Substitutions in a minibinder against a bacterial PIN domain-containing protein

The target was a bacterial PIN domain-containing protein, represented by this sequence: MRIMIDTNILVSVILFPNARMDEVMKLIIEKHKLVLSSFVINELVEVVNRKFKNKEEAVDRFLSKFPYEMVYTPTKTVPDLFKIRDKKDYPILYTAIIEDVDVFITGDKDFADVDIEKPEILTPAQFLAKYR

The starting minibinder had this sequence: SDEEERLRFEELFFRFVKAARRAKTPEEARRLGEEAKAAMAAEGPDSEYYPYFVRKLEKVERRRLERLAQ

Structure prediction before any mutation:
């Protein structure tokens, strides 16, 4: 499967690793494919530069060593195809749909109410429970 | 423009994805897929986006049919 993760999950994986996230990433690398959008990568870099200034090298190491497919979030999107509480999250889910992503892993409850067939939207715990 | 053409196909694809989630039978899922392909054909029968989005649409339809079979 092609699996996209949000920025907060990436921050956790790279800067604050724990057993659950390590298991998620191991499952993705062994049996699936990580997909990262240009939007998520840019947001990750911006957040780290602003809030975690001594951690830029860790981000660079992850992005250079961990296997992933990059997809590009378009600068112009069709508006209002789905409703999401935080408008900043619209471009990432829009990209996941357009790029035919199978699973979107997020801890953000705002994604839980989106009425779409694909991607399947799961928390890290739900992903492990279903696909371990 | 090329961007405007892409957006028209993307909207048709999204409408299908949203509708397919609600399909309760294989017959409904196949009907939604045929309707979406017809709409894409009408939008631009010679467009390079037509075969690209038809391929994506067929993958989504197949997954829905598999879920309905479970």
């Amino acid at each position: 499967m092609r699996i996209m993760i949000d920025t907060n999950i990436l921050v956790s994986v790279i800067l604050f690793p724990n057993a659950r996230m390590d298991e998620v990433m191991k499952l993705i690398i062994e049996k699936h494919k990580l997909v990262l959008s240009s939007f998520v990568i840019n947001e990750l870099v911006e957040v780290v530069n602003r809030k975690f200034k001594n951690k830029e090298e860790a981000v660079d190491r992850f992005l250079s060593k961990f296997p992933y497919e990059m997809v590009y979030t378009p600068t112009k999107t069709v508006p209002d195809l789905f409703k999401i509480r935080d408008k900043k999250d619209y471009p990432i889910l829009y990209t996941a749909i357009i790029e035919d992503v199978d699973v979107f892993i997020t801890g953000d409850k705002d994604f839980a109410d989106v009425d779409i067939e694909k991607p399947e939207i799961l928390t890290p715990a739900q992903f492990l429970a279903k696909y371990r | 423009s090329d961007e405007e053409e892409r957006l028209r196909f993307e909207e048709l694809f999204f409408r299908f994805v949203k509708a397919a989630r609600r399909a309760k039978t294989p017959e409904e899922a196949r009907r939604l897929g045929e309707e979406a392909k017809a709409a894409m054909a009408a939008e631009g029968p010679d467009s390079e986006y037509y075969p690209y989005f038809v391929r994506k649409l067929e993958k989504v339809e197949r997954r829905r049919l598999e879920r309905l079979a479970q």

All structures and binding effects described here were predicted by computation, and none was measured in a laboratory.

The first variant carried E3D in helix 1 of the binder, where E3 rested against target K76. It ranked about level with the starting design, which remained the reference, the best design so far. The shorter aspartate kept no stable contact with the target, suggesting that the glutamate's contact with K76 contributed little.

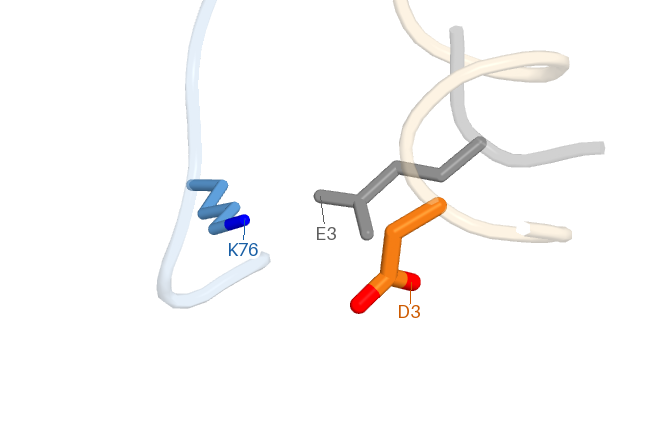
E3D beside target K76, with the old side chain in gray, the new one in orange and target residues in blue. Throughout, dashed lines are the polar contacts of just the one model drawn; the text goes by what most predictions agree on, which may be fewer bonds.

In helix 3, R63K replaced an arginine that lay against target K118 despite their shared positive charge. Predicted affinity fell, and the binder could not be placed reliably on the target. Since lysine preserved the charge, the reach or broad guanidinium group of arginine may have mattered.

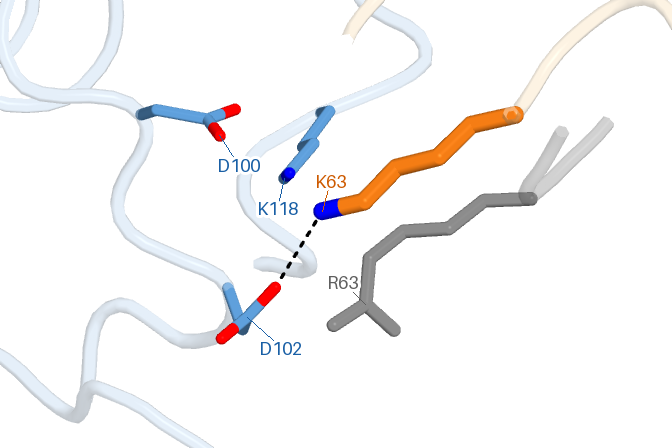
R63K with target D100, D102 and K118.

F53S, also in helix 3, exchanged a phenylalanine that only grazed target I98 for a small polar residue. The variant was expected to be a weaker binder. No dependable bound structure emerged, but the ring may have helped cover I98 or supported the binder's own fold.

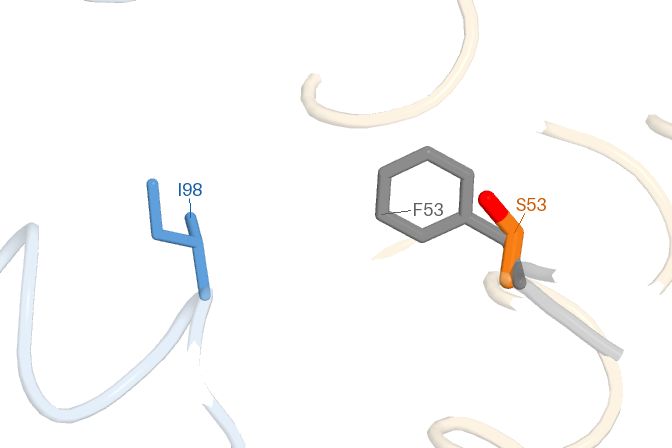
F53S next to target I98.

Binder E10, in helix 1, hydrogen-bonded to target Y94 and packed against Y94 and I98. The substitution E10F brought a predicted loss and left the binding arrangement uncertain. Phenylalanine could have suited these neighbors in hydrophobicity, but its bulk and its inability to keep the hydrogen bond probably counted against it.

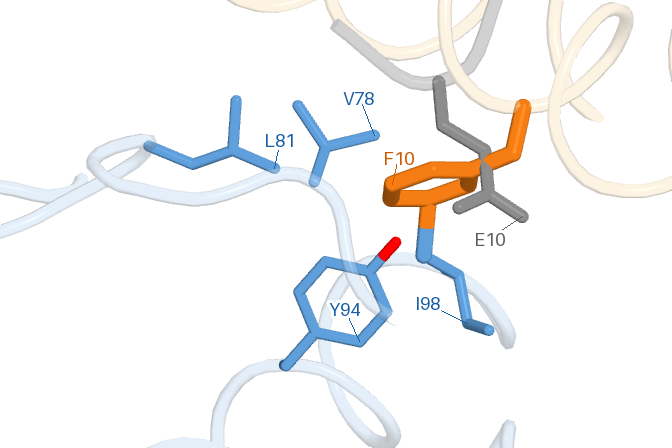
E10F among target V78, L81, Y94 and I98.

E3W put a tryptophan in place of the glutamate lying against target K76. This variant ranked lower, and its position on the target was poorly defined. Given that aspartate had been tolerated, the large ring or the missing negative charge was a likelier cause than loss of the K76 contact.

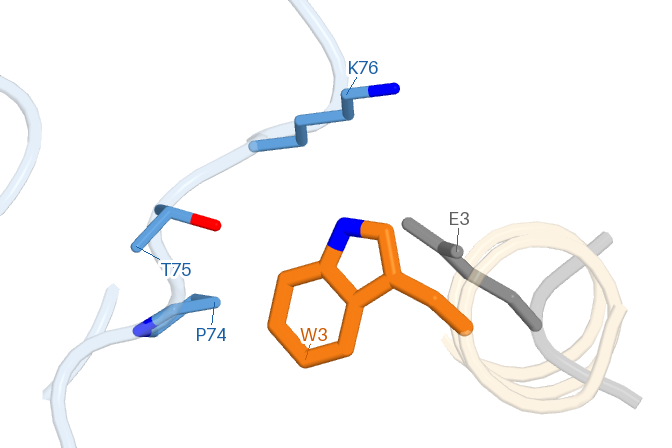
E3W alongside target P74, T75 and K76.

L7M altered a helix 1 leucine that nestled against the target loop formed by K76, T77 and V78. Predicted affinity was essentially unchanged, and the substitution was not retained. Methionine reached K76 and V78 but not T77, while binder E3 and Y52 gained hydrogen bonds to target T75 and E99, respectively. A flexible hydrophobic chain appeared to be an adequate substitute.

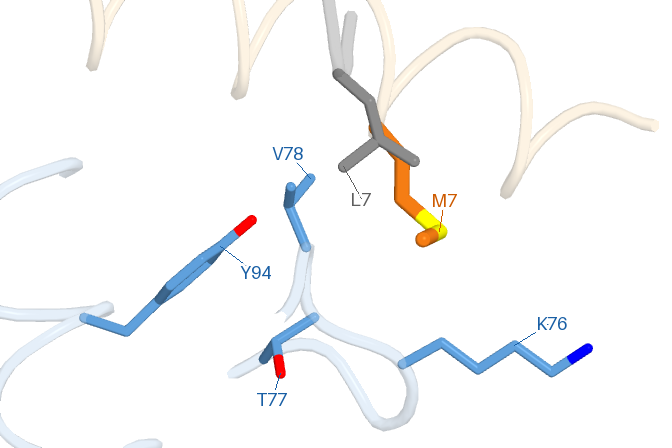
L7M with target K76, T77, V78 and Y94.

L7I replaced the same loop-facing leucine with its isomer. The result was a predicted loss, with no trustworthy model of the complex. Because size and hydrophobicity were conserved, branching next to the backbone may have fitted the loop poorly or been less favorable for the helix.

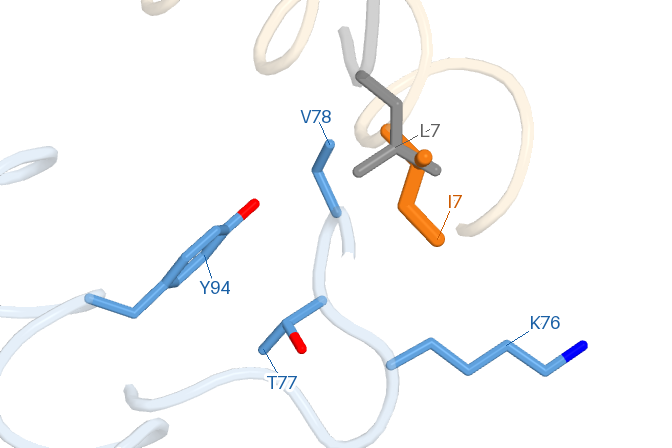
L7I with target K76, T77, V78 and Y94.

L7Q presented a polar amide where the leucine had met target K76, T77 and V78. Predicted affinity dropped, and the binder's placement was unresolved. Glutamine resembles the tolerated methionine in length and flexibility, so the difference pointed to a need for nonpolar character.

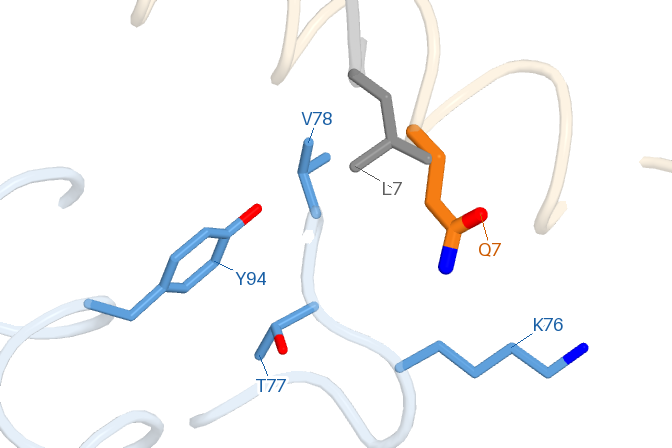
L7Q near target K76, T77, V78 and Y94.

With L7V, the leucine against that loop became a smaller hydrophobic residue. The variant ranked below the reference and yielded no reliable complex. Valine shares the β-branching of isoleucine, and the series as a whole suggested that position 7 preferred a nonpolar side chain without that branch.

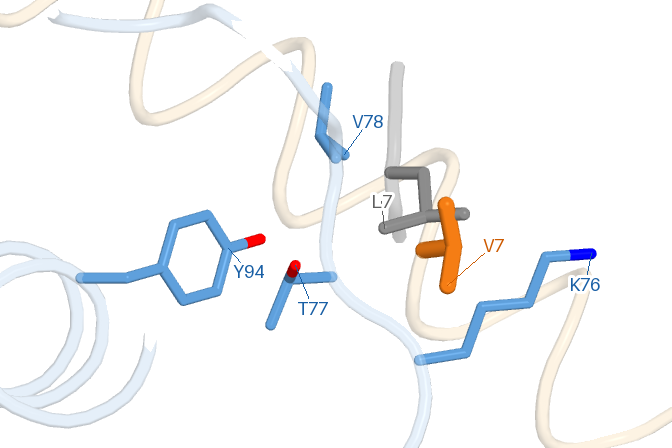
L7V near target K76, T77, V78 and Y94.

Further along helix 1, V17K substituted lysine for a valine that touched target E117. The predicted gain was large, and this variant became the reference. K17 formed a salt bridge with target D100, hydrogen-bonded to the backbone of I97 and K118, and packed against I97. Lysine probably suited the site because its hydrocarbon stem could lie along I97 while its amine reached acceptors that valine could not use. Elsewhere, binder R6 engaged target P74 and K76, and binder F13 met I98, although binder F14 lost contact with Y94 and I98, and binder K56 lost its hydrogen bond to I98.

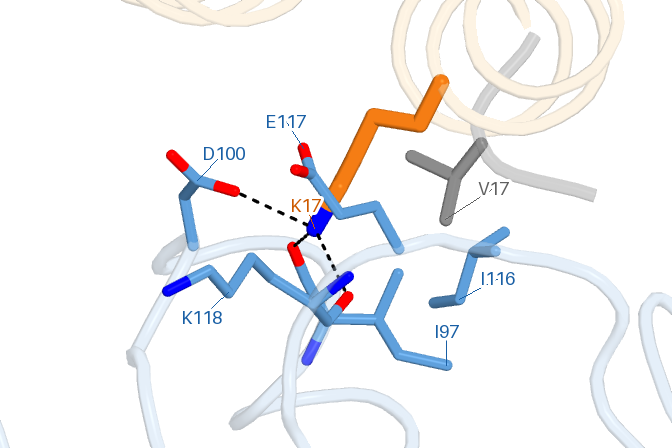
V17K surrounded by target I97, D100, I116, E117 and K118.

On the V17K background, E11L replaced a helix 1 glutamate that leaned on target V78. Predicted affinity fell sharply, and no bound arrangement could be assigned with confidence. Although leucine is a natural partner for valine, the position may have needed a charged or polar group.

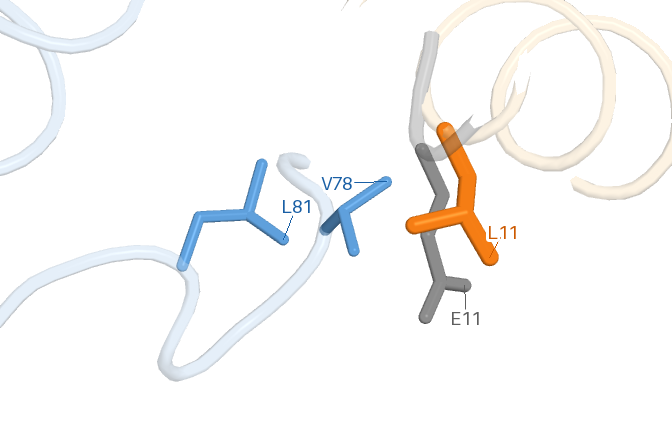
E11L beside target V78 and L81.

R6E reversed the charge of a helix 1 arginine that packed against target P74 and hydrogen-bonded to the backbone of K76. The variant was expected to be a much weaker binder. Its contacts could not be established, but glutamate cannot donate a hydrogen bond to a backbone carbonyl, which offered a plausible explanation.

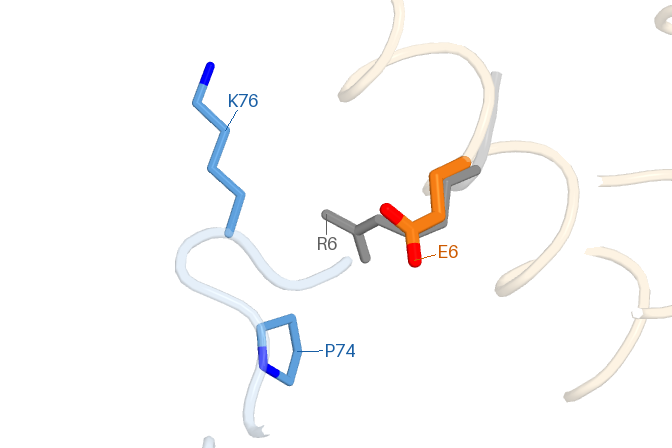
R6E beside target P74 and K76.

In the reference, R21 of binder helix 1 formed a salt bridge with target D115 and lay against I116 and E117. With R21H, predicted affinity rose, and the design carrying both V17K and R21H became the reference. Histidine gave up the salt bridge but packed along D115, I116 and E117, and binder K56 recovered its hydrogen bond to the backbone of target I98. A compact ring may have fitted this loop well enough to outweigh the lost charge pair.

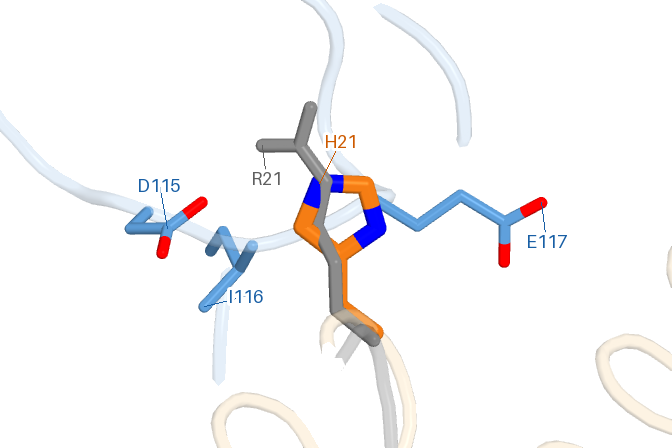
R21H with target D115, I116 and E117.

K18Q neutralized a helix 1 lysine that made only glancing contact with target D115 and I116. This variant ranked far lower. Glutamine hydrogen-bonded to the backbone of target E117 and K118, but binder K17 lost its own bond to K118 and binder H21 left D115. The new bonds may have come at the expense of a better arrangement, and removing a positive charge near this acidic loop may have added to the cost.

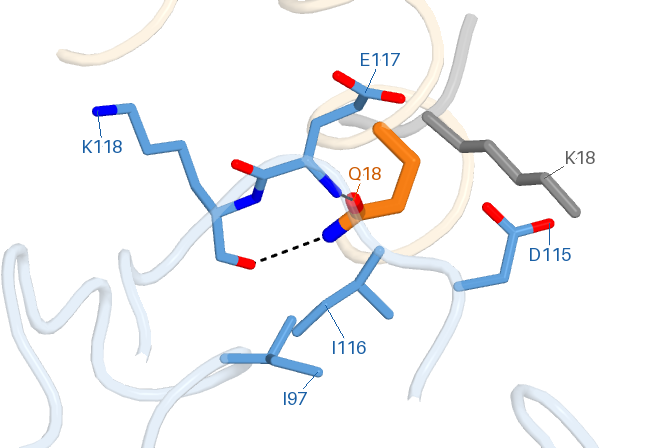
K18Q with target I97 and the stretch from D115 to K118.

E10D shortened the binder glutamate that hydrogen-bonded to target Y94 and touched Y94 and I98. A large predicted loss followed. Aspartate preserved those interactions, so the local contacts did not explain the result. However, binder F14 lost target V114 and binder K17 lost its bond to the K118 backbone, hinting that the shorter reach had drawn the helix slightly out of position.

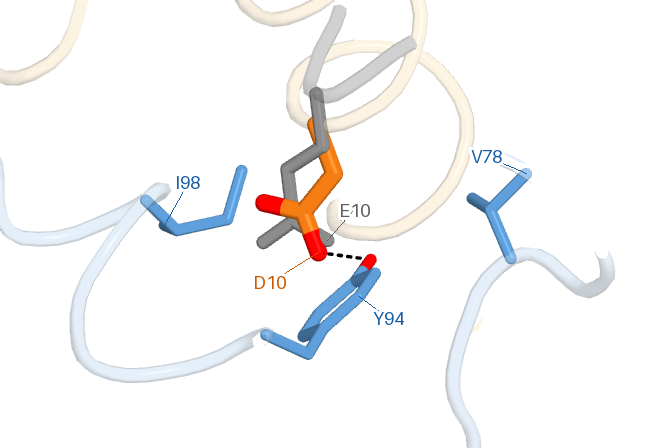
E10D among target V78, Y94 and I98.

E11L was then made on the reference containing H21, where binder E11 still rested on target V78. Predicted affinity declined steeply. Leucine maintained the V78 contact, but binder F14 parted from target F82 and V114, and binder K17 no longer bonded to K118. The losses on both backgrounds suggested that glutamate helped seat the helix in a way its direct contact did not reveal.

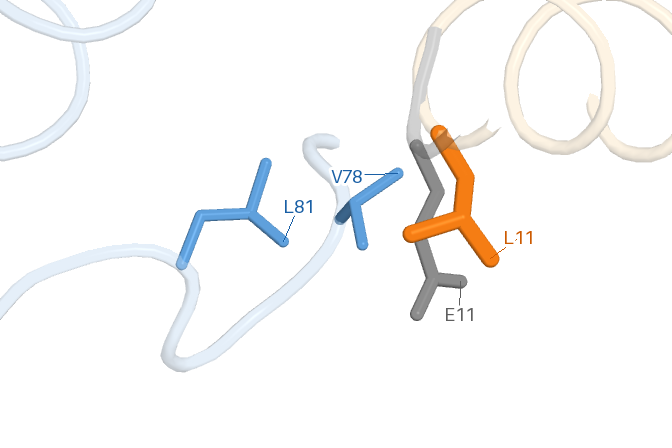
E11L in the H21-containing binder, with target V78 and L81.

V60A trimmed a helix 3 valine that just brushed target D100. The variant was expected to bind more weakly. Alanine had no persistent target contact, binder K56 lost its hydrogen bond to target I98, and binder R63 ceased to pack against E117. Valine may therefore have acted indirectly, by positioning its neighbors in helix 3.

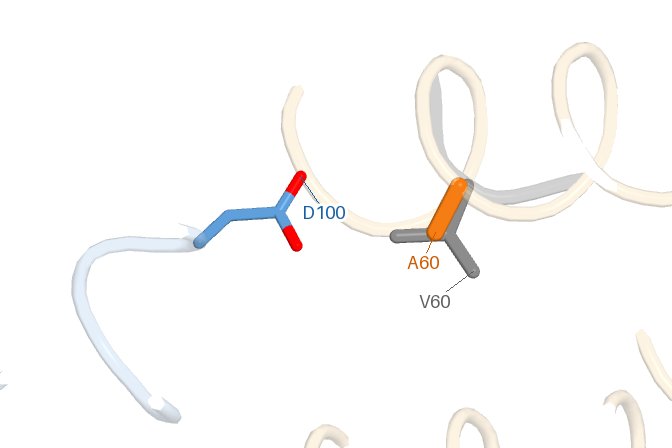
V60A next to target D100.

K17V restored the original valine in place of the lysine that engaged target I97, D100 and K118. Predicted affinity fell. The binder shifted on the target, and valine made only marginal contact with I97. Binder H21 left D115 and hydrogen-bonded to D100, apparently without compensating, which supported a contribution from lysine with either arginine or histidine at position 21.

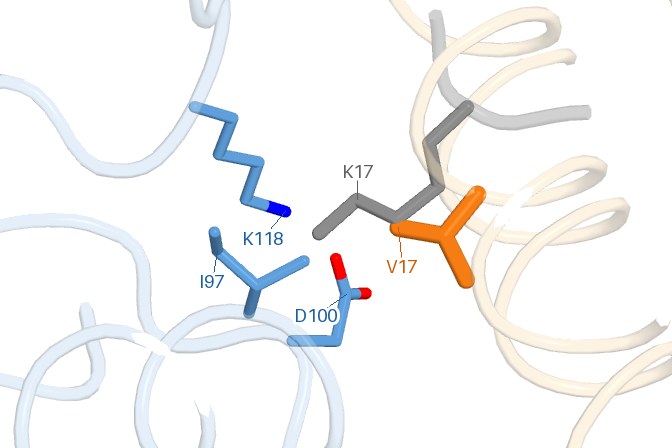
K17V with target I97, D100 and K118.

H21N exchanged the histidine lying along target D115, I116 and E117 for a smaller amide. It ranked below the reference. Asparagine touched only E117, and binder K17 lost its bond to the K118 backbone. New salt bridges from binder K18 to target D115 and from binder R22 to target E117 seemed insufficient to replace the fit of the ring.

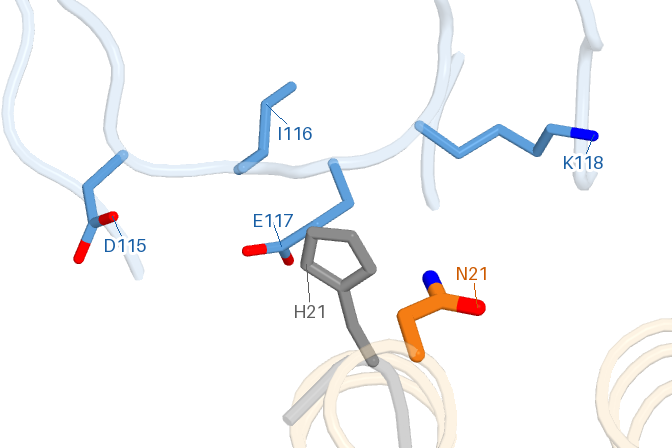
H21N with target D115, I116, E117 and K118.

The best design overall carried V17K and R21H, had a confidently modelled interface, and was expected to be a much stronger binder than the starting design. Its sequence was: SDEEERLRFEELFFRFKKAAHRAKTPEEARRLGEEAKAAMAAEGPDSEYYPYFVRKLEKVERRRLERLAQ

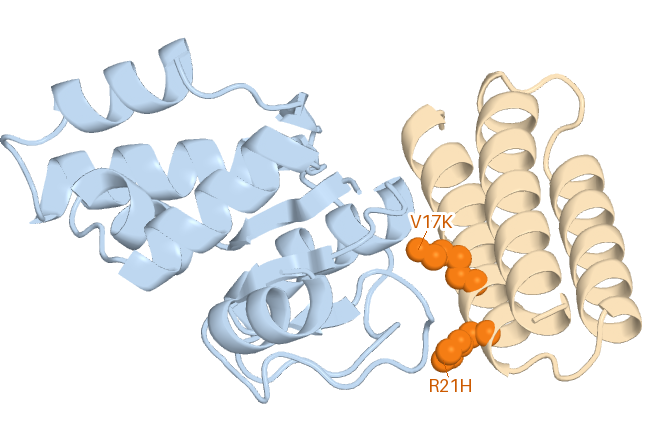
The final complex, with the target in pale blue, the binder in pale orange and the side chains introduced by V17K and R21H as orange spheres.

Taken together, the predictions favored an interface carried mainly by binder helix 1. At its hydrophobic center, binder F13 covered target I98 and binder F14 met L81, F82, I97 and V114, although neither phenylalanine was varied. The largest predicted gain came from lysine at position 17, long enough to pair with target D100 and donate hydrogen bonds to the nearby backbone. At position 21, histidine was preferred to arginine or asparagine against the target loop from D115 to E117. Toward the other end of the helix, the models favored arginine at 6 for the target K76 backbone, leucine or methionine at 7 and glutamate at 11 against V78, and glutamate at 10 for Y94. Helix 3 added support through F53, K56 and R63.

The predictions disfavored β-branched or polar residues at binder position 7, tryptophan at 3, charge reversal at 6, a shorter acid or an aromatic ring at 10, leucine at 11 and lysine at 63. They also favored keeping binder K18, F53 and V60, whose replacement lowered predicted affinity even though each had only lightly contacted the target when it was changed.